# Substitutions in a minibinder against a stress-response A/B barrel protein

The target is a stress-response A/B barrel domain-containing protein, possibly a single domain of it.

Target sequence: MIRHLGGFKFKDETTPEQIRYCFSELRAMVGQLPGLLKIEHGPHKSDEGLDEGLEHVFCMTFDSFESRDAYLPHPIHMERVELFGLYLERAIVLDFEPTPECTAAL

Starting binder sequence: MTLAEYIARVVALRMQIYAEGEAMFRGGASQEEILRRVDGYLRQILQLAYEYARGEGHSDAEARREAQRALDFAIGQLRFFLDRIARQQ

Predicted starting complex, target first:
């Protein structure tokens, strides 16, 4: 399973309502894109000072790198890219595959 | 112009850029040749982003900055797309 995750900083003038709308549209992608299994997001809550100024976190779960690759140019995703682009100051995105040897769990 | 109308029009232009860019790339065109061919679409994206920002009450300077960001992003995404299809054959 692939994690497509990152963080956002919205422009200072972006309102909470605009942010909520952005994330409602992000969540709406589930069920419209083959292999997109889950979207999680929330406000940044750490007090460690290691956040690079990012204020919101997201994580998408794909069933494969192939599905993640198909997502990037997909019109459904491009609509969200354009929407977020009106309100974002900065974004960071990272992808990885958790493997059993890279996992420790209870 | 509404937010939904703006987004739909920009995405439609980007889809046209990708379709023409891919066809030209597979026919042997360079990225530079592709950028020249799709310049009209790119200028429309620039203009749409400017007009939308002005309609939202942004100053001329702010709207120009937003339009330039939209243009730079569209160019960067086209280059990324072409690089990706080159890796796939």
């Amino acid at each position: 399973m692939i994690r497509h995750l990152g963080g956002f900083k919205f422009k200072d003038e972006t309102t909470p309502e605009q942010i909520r709308y952005c994330f409602s549209e992000l969540r709406a992608m589930v069920g419209q894109l083959p292999g997109l299994l889950k979207i999680e997001h929330g406000p940044h809550k750490s007090d460690e000072g290691l956040d690079e100024g990012l204020e919101h976190v997201f994580c998408m779960t794909f069933d494969s790198f192939e599905s993640r690759d198909a997502y990037l140019p997909h019109p459904i995703h491009m609509e969200r890219v354009e929407l977020f682009g009106l309100y974002l100051e900065r974004a960071i995105v990272l992808d990885f595959e958790p493997t059993p040897e890279c996992t420790a769990a209870l | 112009m509404t937010l939904a109308e703006y987004i739909a029009r920009v995405v439609a232009l980007r889809m046209q850029i990708y379709a023409e860019g891919e066809a030209m790339f597979r026919g042997g065109a360079s990225q530079e040749e592709i950028l020249r061919r799709v310049d009209g679409y790119l200028r429309q994206i620039l203009q749409l982003a400017y007009e939308y920002a002005r309609g939202e009450g942004h100053s001329d300077a702010e709207a120009r900055r937003e339009a330039q960001r939209a243009l730079d992003f569209a160019i960067g995404q086209l280059r990324f797309f072409l690089d990706r299809i080159a890796r796939q054959q």

All structures and binding effects described here are computed, and however plausible, none has been measured.

## Round 1: valine in place of Leu3, isoleucine in place of Tyr6, valine in place of Arg84

The variant comes out far behind the starting design in the prediction. Originally, Leu3 and Tyr6 on the binder's first helix rest against the target's Leu83 and Leu86 respectively, while Arg84 on its third helix grazes the target's Asp69 and Pro73. The variant cannot be placed reliably on the target, so its contacts are unknown. Smaller, β-branched side chains may cover the leucines poorly.

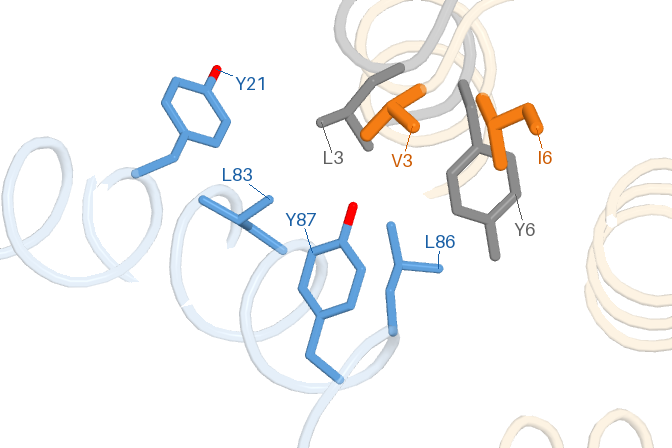
Valine in place of Leu3 and isoleucine in place of Tyr6 near the target's Leu83 and Leu86, with old side chains gray, new ones orange and target residues blue. Each close-up shows one of several predicted models, with close polar atoms joined by dashes; some don't hold up in repeat predictions, and the text doesn't count them.

## Round 2: arginine in place of Leu3, proline in place of Arg84

This pair falls far behind in the prediction, again without a trustworthy bound structure. Arginine brings a charge to a position that faces the target's nonpolar Leu83, and proline tends to disrupt a helix. Either could be responsible, and the starting design remains the baseline.

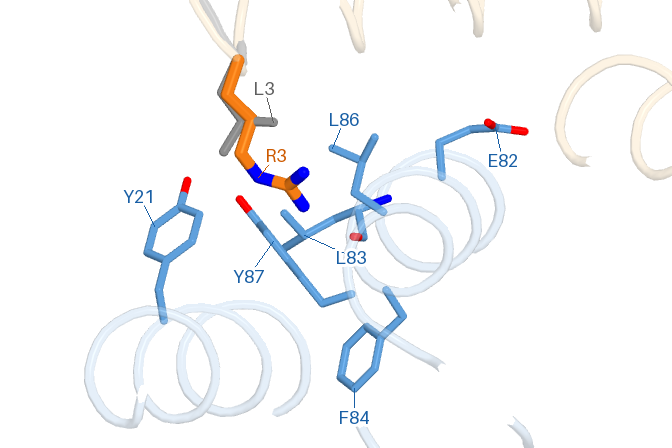
Arginine in place of Leu3, overlaid on the earlier design's pose, near the target's Tyr21, Leu83 and Leu86.

## Round 3: leucine in place of Ile7, tyrosine in place of Arg69

The prediction puts this variant behind the baseline. On the first helix, Leu7 meets the same target residues as isoleucine: Glu79, Glu82 and Leu83. On the third, Tyr69 removes a positive charge from beside the target's Lys11 but finds no lasting partner. Relieving that repulsion might be expected to help, so the contacts leave the result unexplained.

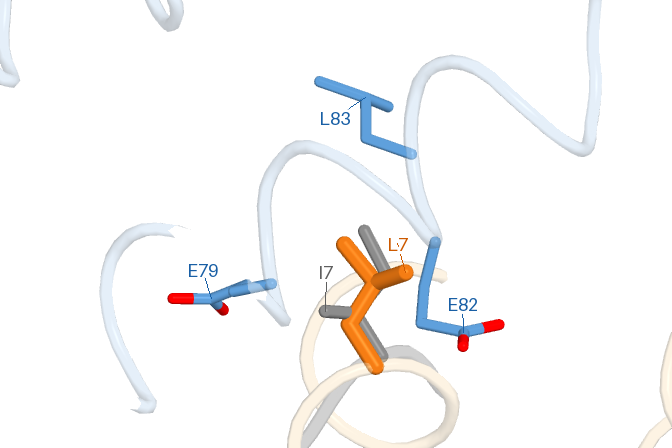
Leucine in place of Ile7, with the target's Glu79, Glu82 and Leu83.

## Round 4: tyrosine in place of Arg14, valine in place of Tyr18, asparagine in place of Tyr52

Together these come out far behind in the prediction. Tyr14, on the first helix, still lies against the target's Met78 but cannot form arginine's salt bridge with Glu82. Val18 loses the target's Met78, and Asn52, on the second helix, loses its Leu86. The binder's Leu3 also leaves the target's Leu83. These scattered losses probably all contribute.

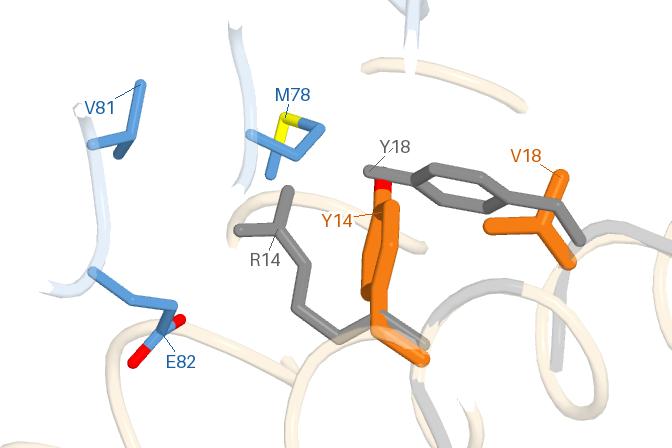
Tyrosine in place of Arg14 and valine in place of Tyr18, with the target's Met78, Val81 and Glu82.

## Round 5: phenylalanine in place of Tyr6, leucine in place of Phe80, histidine in place of Arg84

The predicted result is far behind the baseline. Phe6 only brushes the target's Leu86, where tyrosine sits snugly. On the third helix, position 80 has no stable target contact before or after, and His84 keeps a faint touch on the target's Asp69 but not Pro73. Looser packing at Leu86 may matter, although these modest changes hardly explain so large a drop.

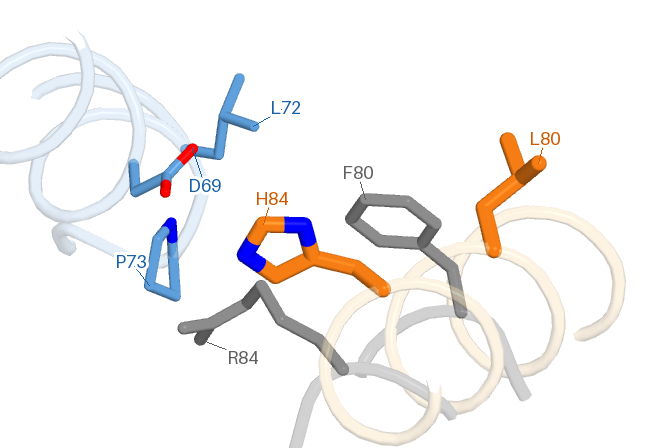
Histidine in place of Arg84 and leucine in place of Phe80, with the target's Asp69, Leu72 and Pro73.

## Round 6: methionine in place of Leu3, lysine in place of Tyr41

This variant comes out ahead in the prediction and becomes the baseline. Met3 keeps leucine's contact with the target's Leu83 and also reaches Leu86, suggesting that a longer, flexible, nonpolar chain suits this patch. Position 41, on the second helix, engages the target with neither side chain, though an indirect contribution remains possible.

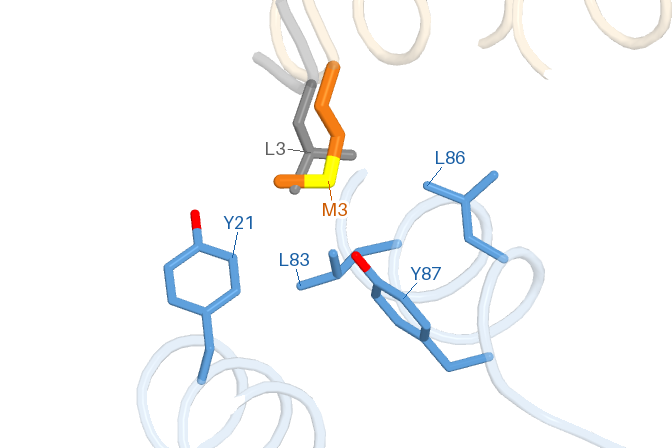
Methionine in place of Leu3, with the target's Tyr21, Leu83, Leu86 and Tyr87.

## Round 7: lysine in place of Ala4, arginine in place of Phe80, valine in place of Ile85

The prediction places this set ahead, and all three substitutions are carried forward. Lys4 extends from the first helix to graze the target's Tyr21, which alanine does not. Arg80 gives up a light touch on the target's Leu72, and position 85 stays out of steady contact. The binder's unchanged Phe81 now settles on the target's Pro73, so the benefit may come from how the third helix sits.

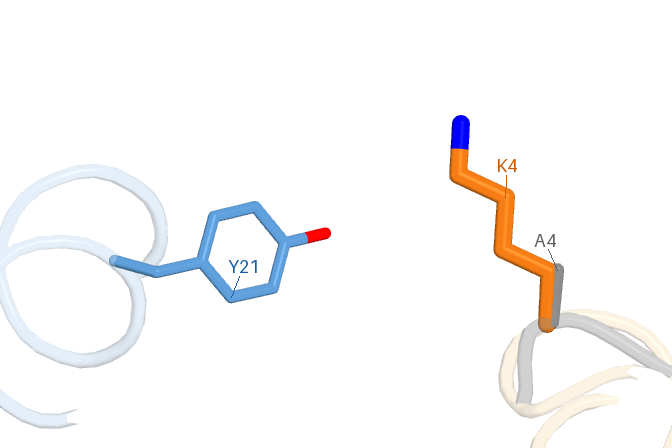
Lysine in place of Ala4, with the target's Tyr21.

## Round 8: leucine in place of Arg14, valine in place of Met15

Here the variant ends up behind in the prediction. Leu14 loses the salt bridge to the target's Glu82 and only skims that residue and Met78. Val15 preserves methionine's contacts with the target's Pro75 and Met78, making position 14 the likelier cause. A hydrogen bond that the baseline's Arg69 makes to the backbone of the target's Leu88 also disappears.

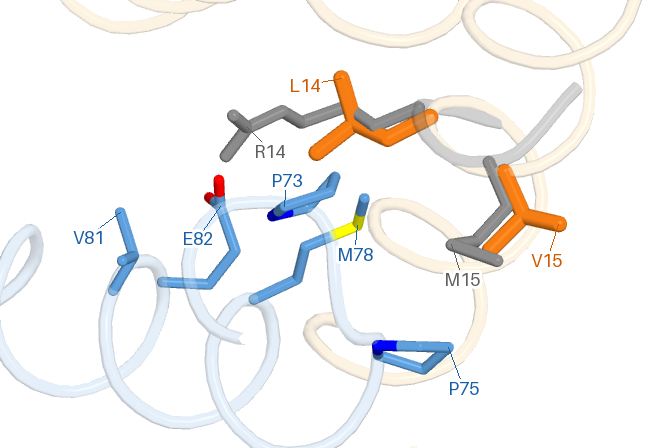
Valine in place of Met15 and leucine in place of Arg14, with the target's Pro75, Met78 and Glu82.

## Round 9: valine in place of Ile7, lysine in place of Arg14, tyrosine in place of Phe81

These conservative substitutions come out behind in the prediction. Lys14 retains both the salt bridge to the target's Glu82 and the contact with Met78, and Tyr81 stays on the target's Pro73. The shorter Val7, however, no longer reaches the target's Leu83, and the binder's Met3 loses Leu86. Thinner coverage of these leucines is a plausible cause.

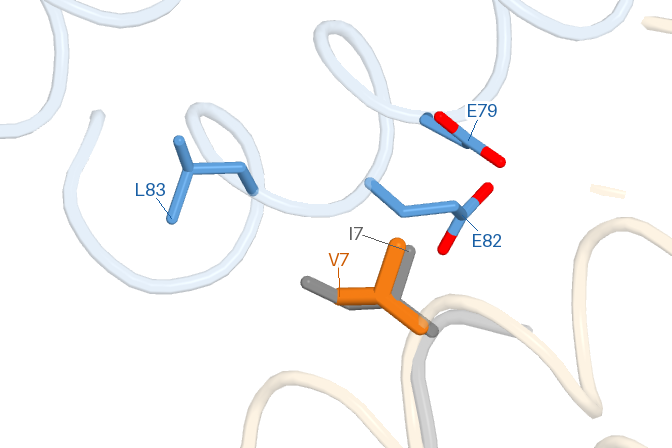
Valine in place of Ile7, with the target's Glu79, Glu82 and Leu83.

## Round 10: lysine in place of Met15, histidine in place of Tyr18

In the prediction, this pair finishes behind the baseline. Lys15 keeps the target's Pro75 but loses Met78, while His18 keeps Met78 but loses Pro73, which the baseline's tyrosine reaches. The binder's Val11 also slips off the target's Pro75. This nonpolar surface seems poorly served by the more polar pair.

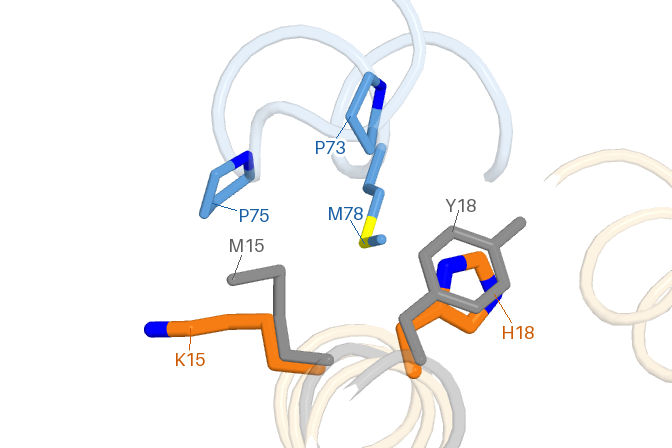
Lysine in place of Met15 and histidine in place of Tyr18, with the target's Pro73, Pro75 and Met78.

## Round 11: isoleucine in place of Phe25, histidine in place of Phe81

The variant moves ahead in the prediction, and both substitutions join the baseline. His81 rests on the target's Pro73 as phenylalanine does, and flat rings often pair well with proline. Position 25, on the first helix, has no persistent target contact in either form. The contacts do not reveal where the gain arises.

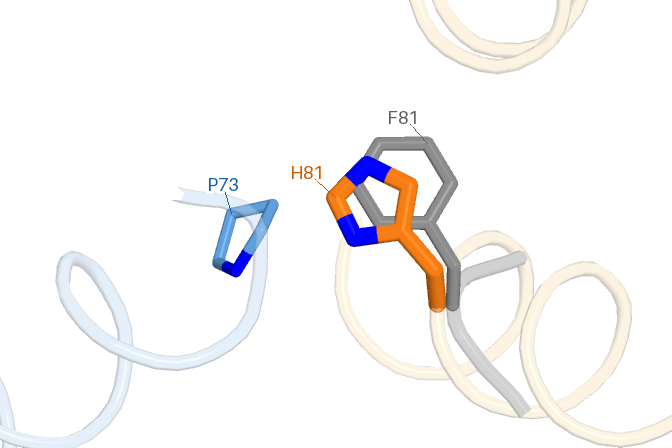
Histidine in place of Phe81, with the target's Pro73.

## Round 12: glutamine in place of Val10, aspartate in place of Tyr18

This combination lands far behind in the prediction. Gln10, on the first helix, maintains valine's contact with the target's Glu82. Asp18 loses the target's Pro73 and scarcely meets Met78, probably because a short, charged side chain cannot cover them as a ring does. The binder's Met3 and His81 also lose the target's Leu83 and Pro73 respectively.

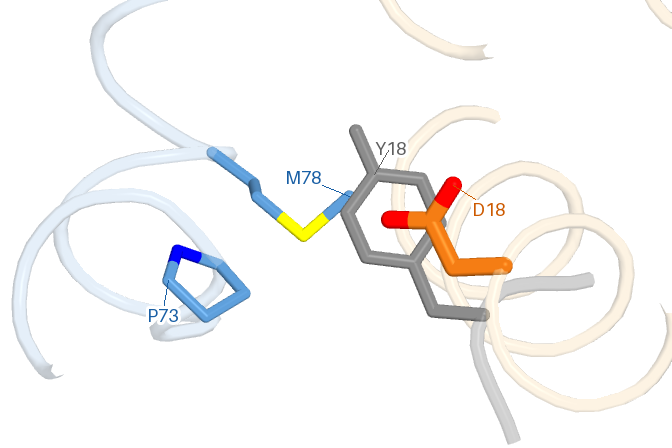
Aspartate in place of Tyr18, with the target's Pro73 and Met78.

## Round 13: asparagine in place of Arg69, methionine in place of Phe73

The prediction leaves this variant about level with the baseline, which is retained. Asn69 sheds both the repulsion from the target's Lys11 and the hydrogen bond to its Leu88 backbone. Met73, on the third helix, takes over phenylalanine's contact with the target's Val81. The binder's Glu66 loses its salt bridge to Lys11, while its Arg84 gains contact with the target's Asp69. These changes may roughly cancel.

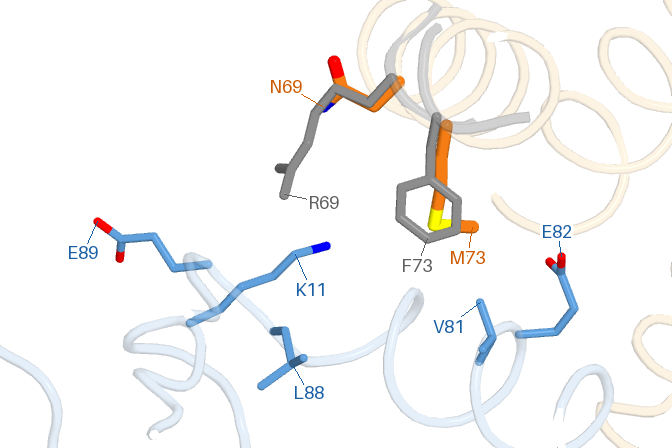
Asparagine in place of Arg69 and methionine in place of Phe73, with the target's Lys11, Val81 and Leu88.

## Round 14: arginine in place of Tyr6, lysine in place of Arg14, glutamate in place of Tyr18

The trio comes out far behind in the prediction. Arg6 makes only glancing contact with the target's Leu86, and Glu18 leaves both Pro73 and Met78. Lys14 still pairs with the target's Glu82 but loses Met78. The binder's Val11, Arg69 and His81 lose contacts too. The salt bridge apparently cannot compensate when charged residues replace rings over nonpolar surface.

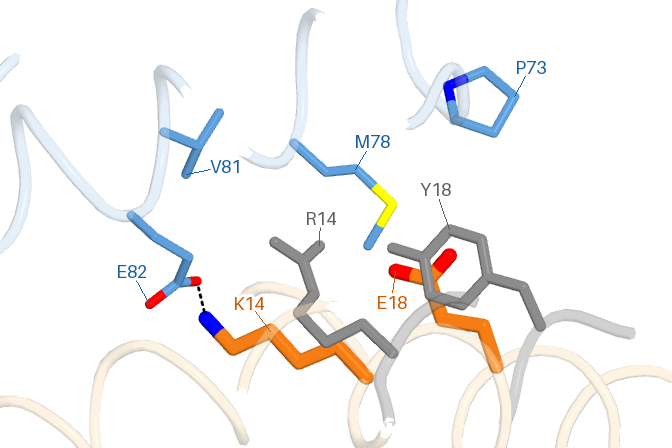
Lysine in place of Arg14 and glutamate in place of Tyr18, with the target's Pro73, Met78 and Glu82.

## Round 15: lysine in place of Met15, histidine in place of Tyr18

Applied to the baseline carrying Ile25 and His81, the pair from round 10 comes out far behind in the prediction. As before, Lys15 loses the target's Met78, His18 its Pro73 and Val11 its Pro75. This time the binder's residue 81 also leaves Pro73, which may explain the steeper decline.

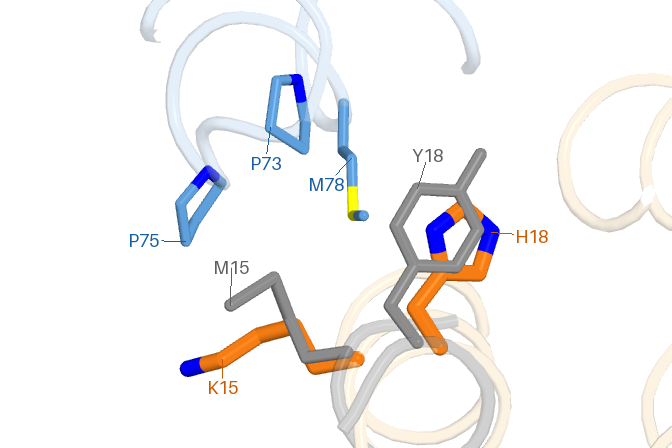
Lysine in place of Met15 and histidine in place of Tyr18, with the target's Pro73, Pro75 and Met78.

## Round 16: arginine in place of Lys4, tyrosine in place of Phe73

Variant and baseline are roughly even in the prediction, so neither substitution is kept. Arg4 lacks lysine's light contact with the target's Tyr21, and Tyr73 sits on the target's Val81 as phenylalanine does. The touch on Tyr21 seems dispensable, and the added hydroxyl appears tolerated.

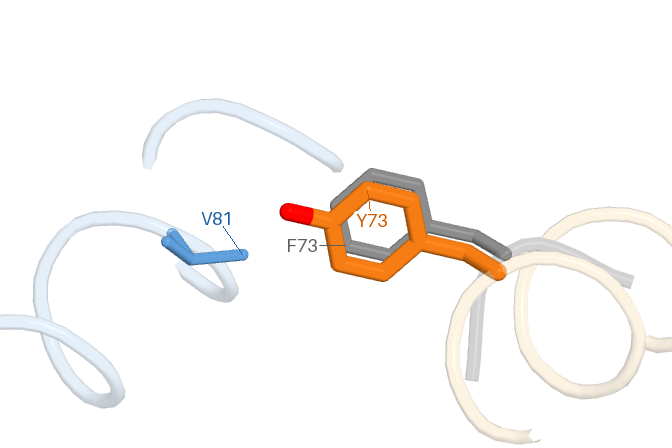
Tyrosine in place of Phe73, with the target's Val81.

## Round 17: histidine in place of Met15, isoleucine in place of His81

These substitutions put the design far behind in the prediction. His15 loses the target's Pro75 and only grazes Met78, and Ile81 fails to hold Pro73. The binder's Val11, Tyr18 and Arg84 also part from the target's Pro75, Pro73 and Leu72 respectively, suggesting that this whole end of the interface loosens.

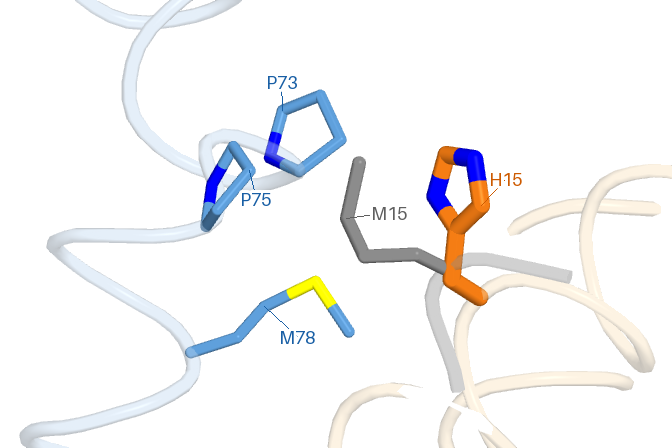
Histidine in place of Met15, with the target's Pro73, Pro75 and Met78.

## The final design

The best design is that of round 11, which comes out far ahead of the start in the prediction and has a confidently modelled interface. It carries Met3, Lys4, Ile25, Lys41, Arg80, His81 and Val85.

Final binder sequence: MTMKEYIARVVALRMQIYAEGEAMIRGGASQEEILRRVDGKLRQILQLAYEYARGEGHSDAEARREAQRALDFAIGQLRRHLDRVARQQ

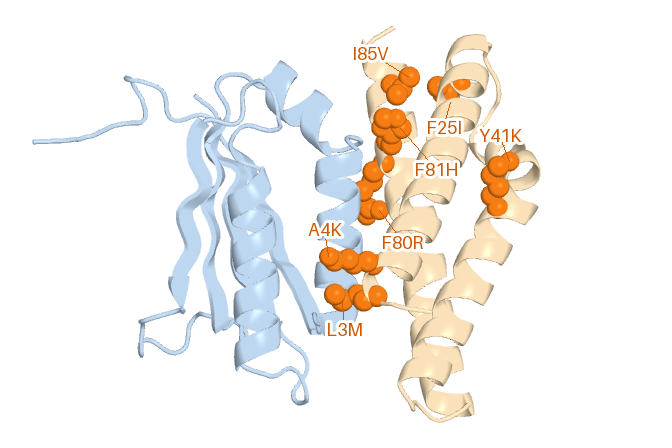
The final complex, with the target pale blue, the binder pale orange and side chains that differ from the start as orange spheres.

## What the predictions favor

Every round combines substitutions, so preferences at single positions are inferences. The predictions favor a first helix that covers the target's nonpolar surface from Pro73 to Leu86. At one end, a long, flexible Met3 spans the target's Tyr21, Leu83 and Leu86, supported by Ile7 on Leu83 and by Tyr6 and the second helix's Tyr52 on Leu86. In the middle, Val10 and a long, positive side chain at 14, preferably arginine, meet the target's Glu82. At the other end, nonpolar Val11 and Met15 and the ring of Tyr18 cover the target's Pro73, Pro75 and Met78.

On the binder's third helix, the predictions favor a ring at 81 against the target's Pro73, with Arg84 retained beside Leu72. Position 73 accepts phenylalanine, tyrosine or methionine against the target's Val81, and the contacts near its Lys11 appear negotiable.

The predictions disfavor shorter side chains facing the target's leucines, charged or strongly polar replacements at binder positions 3, 6, 15 and 18, and loss of the salt bridge to the target's Glu82.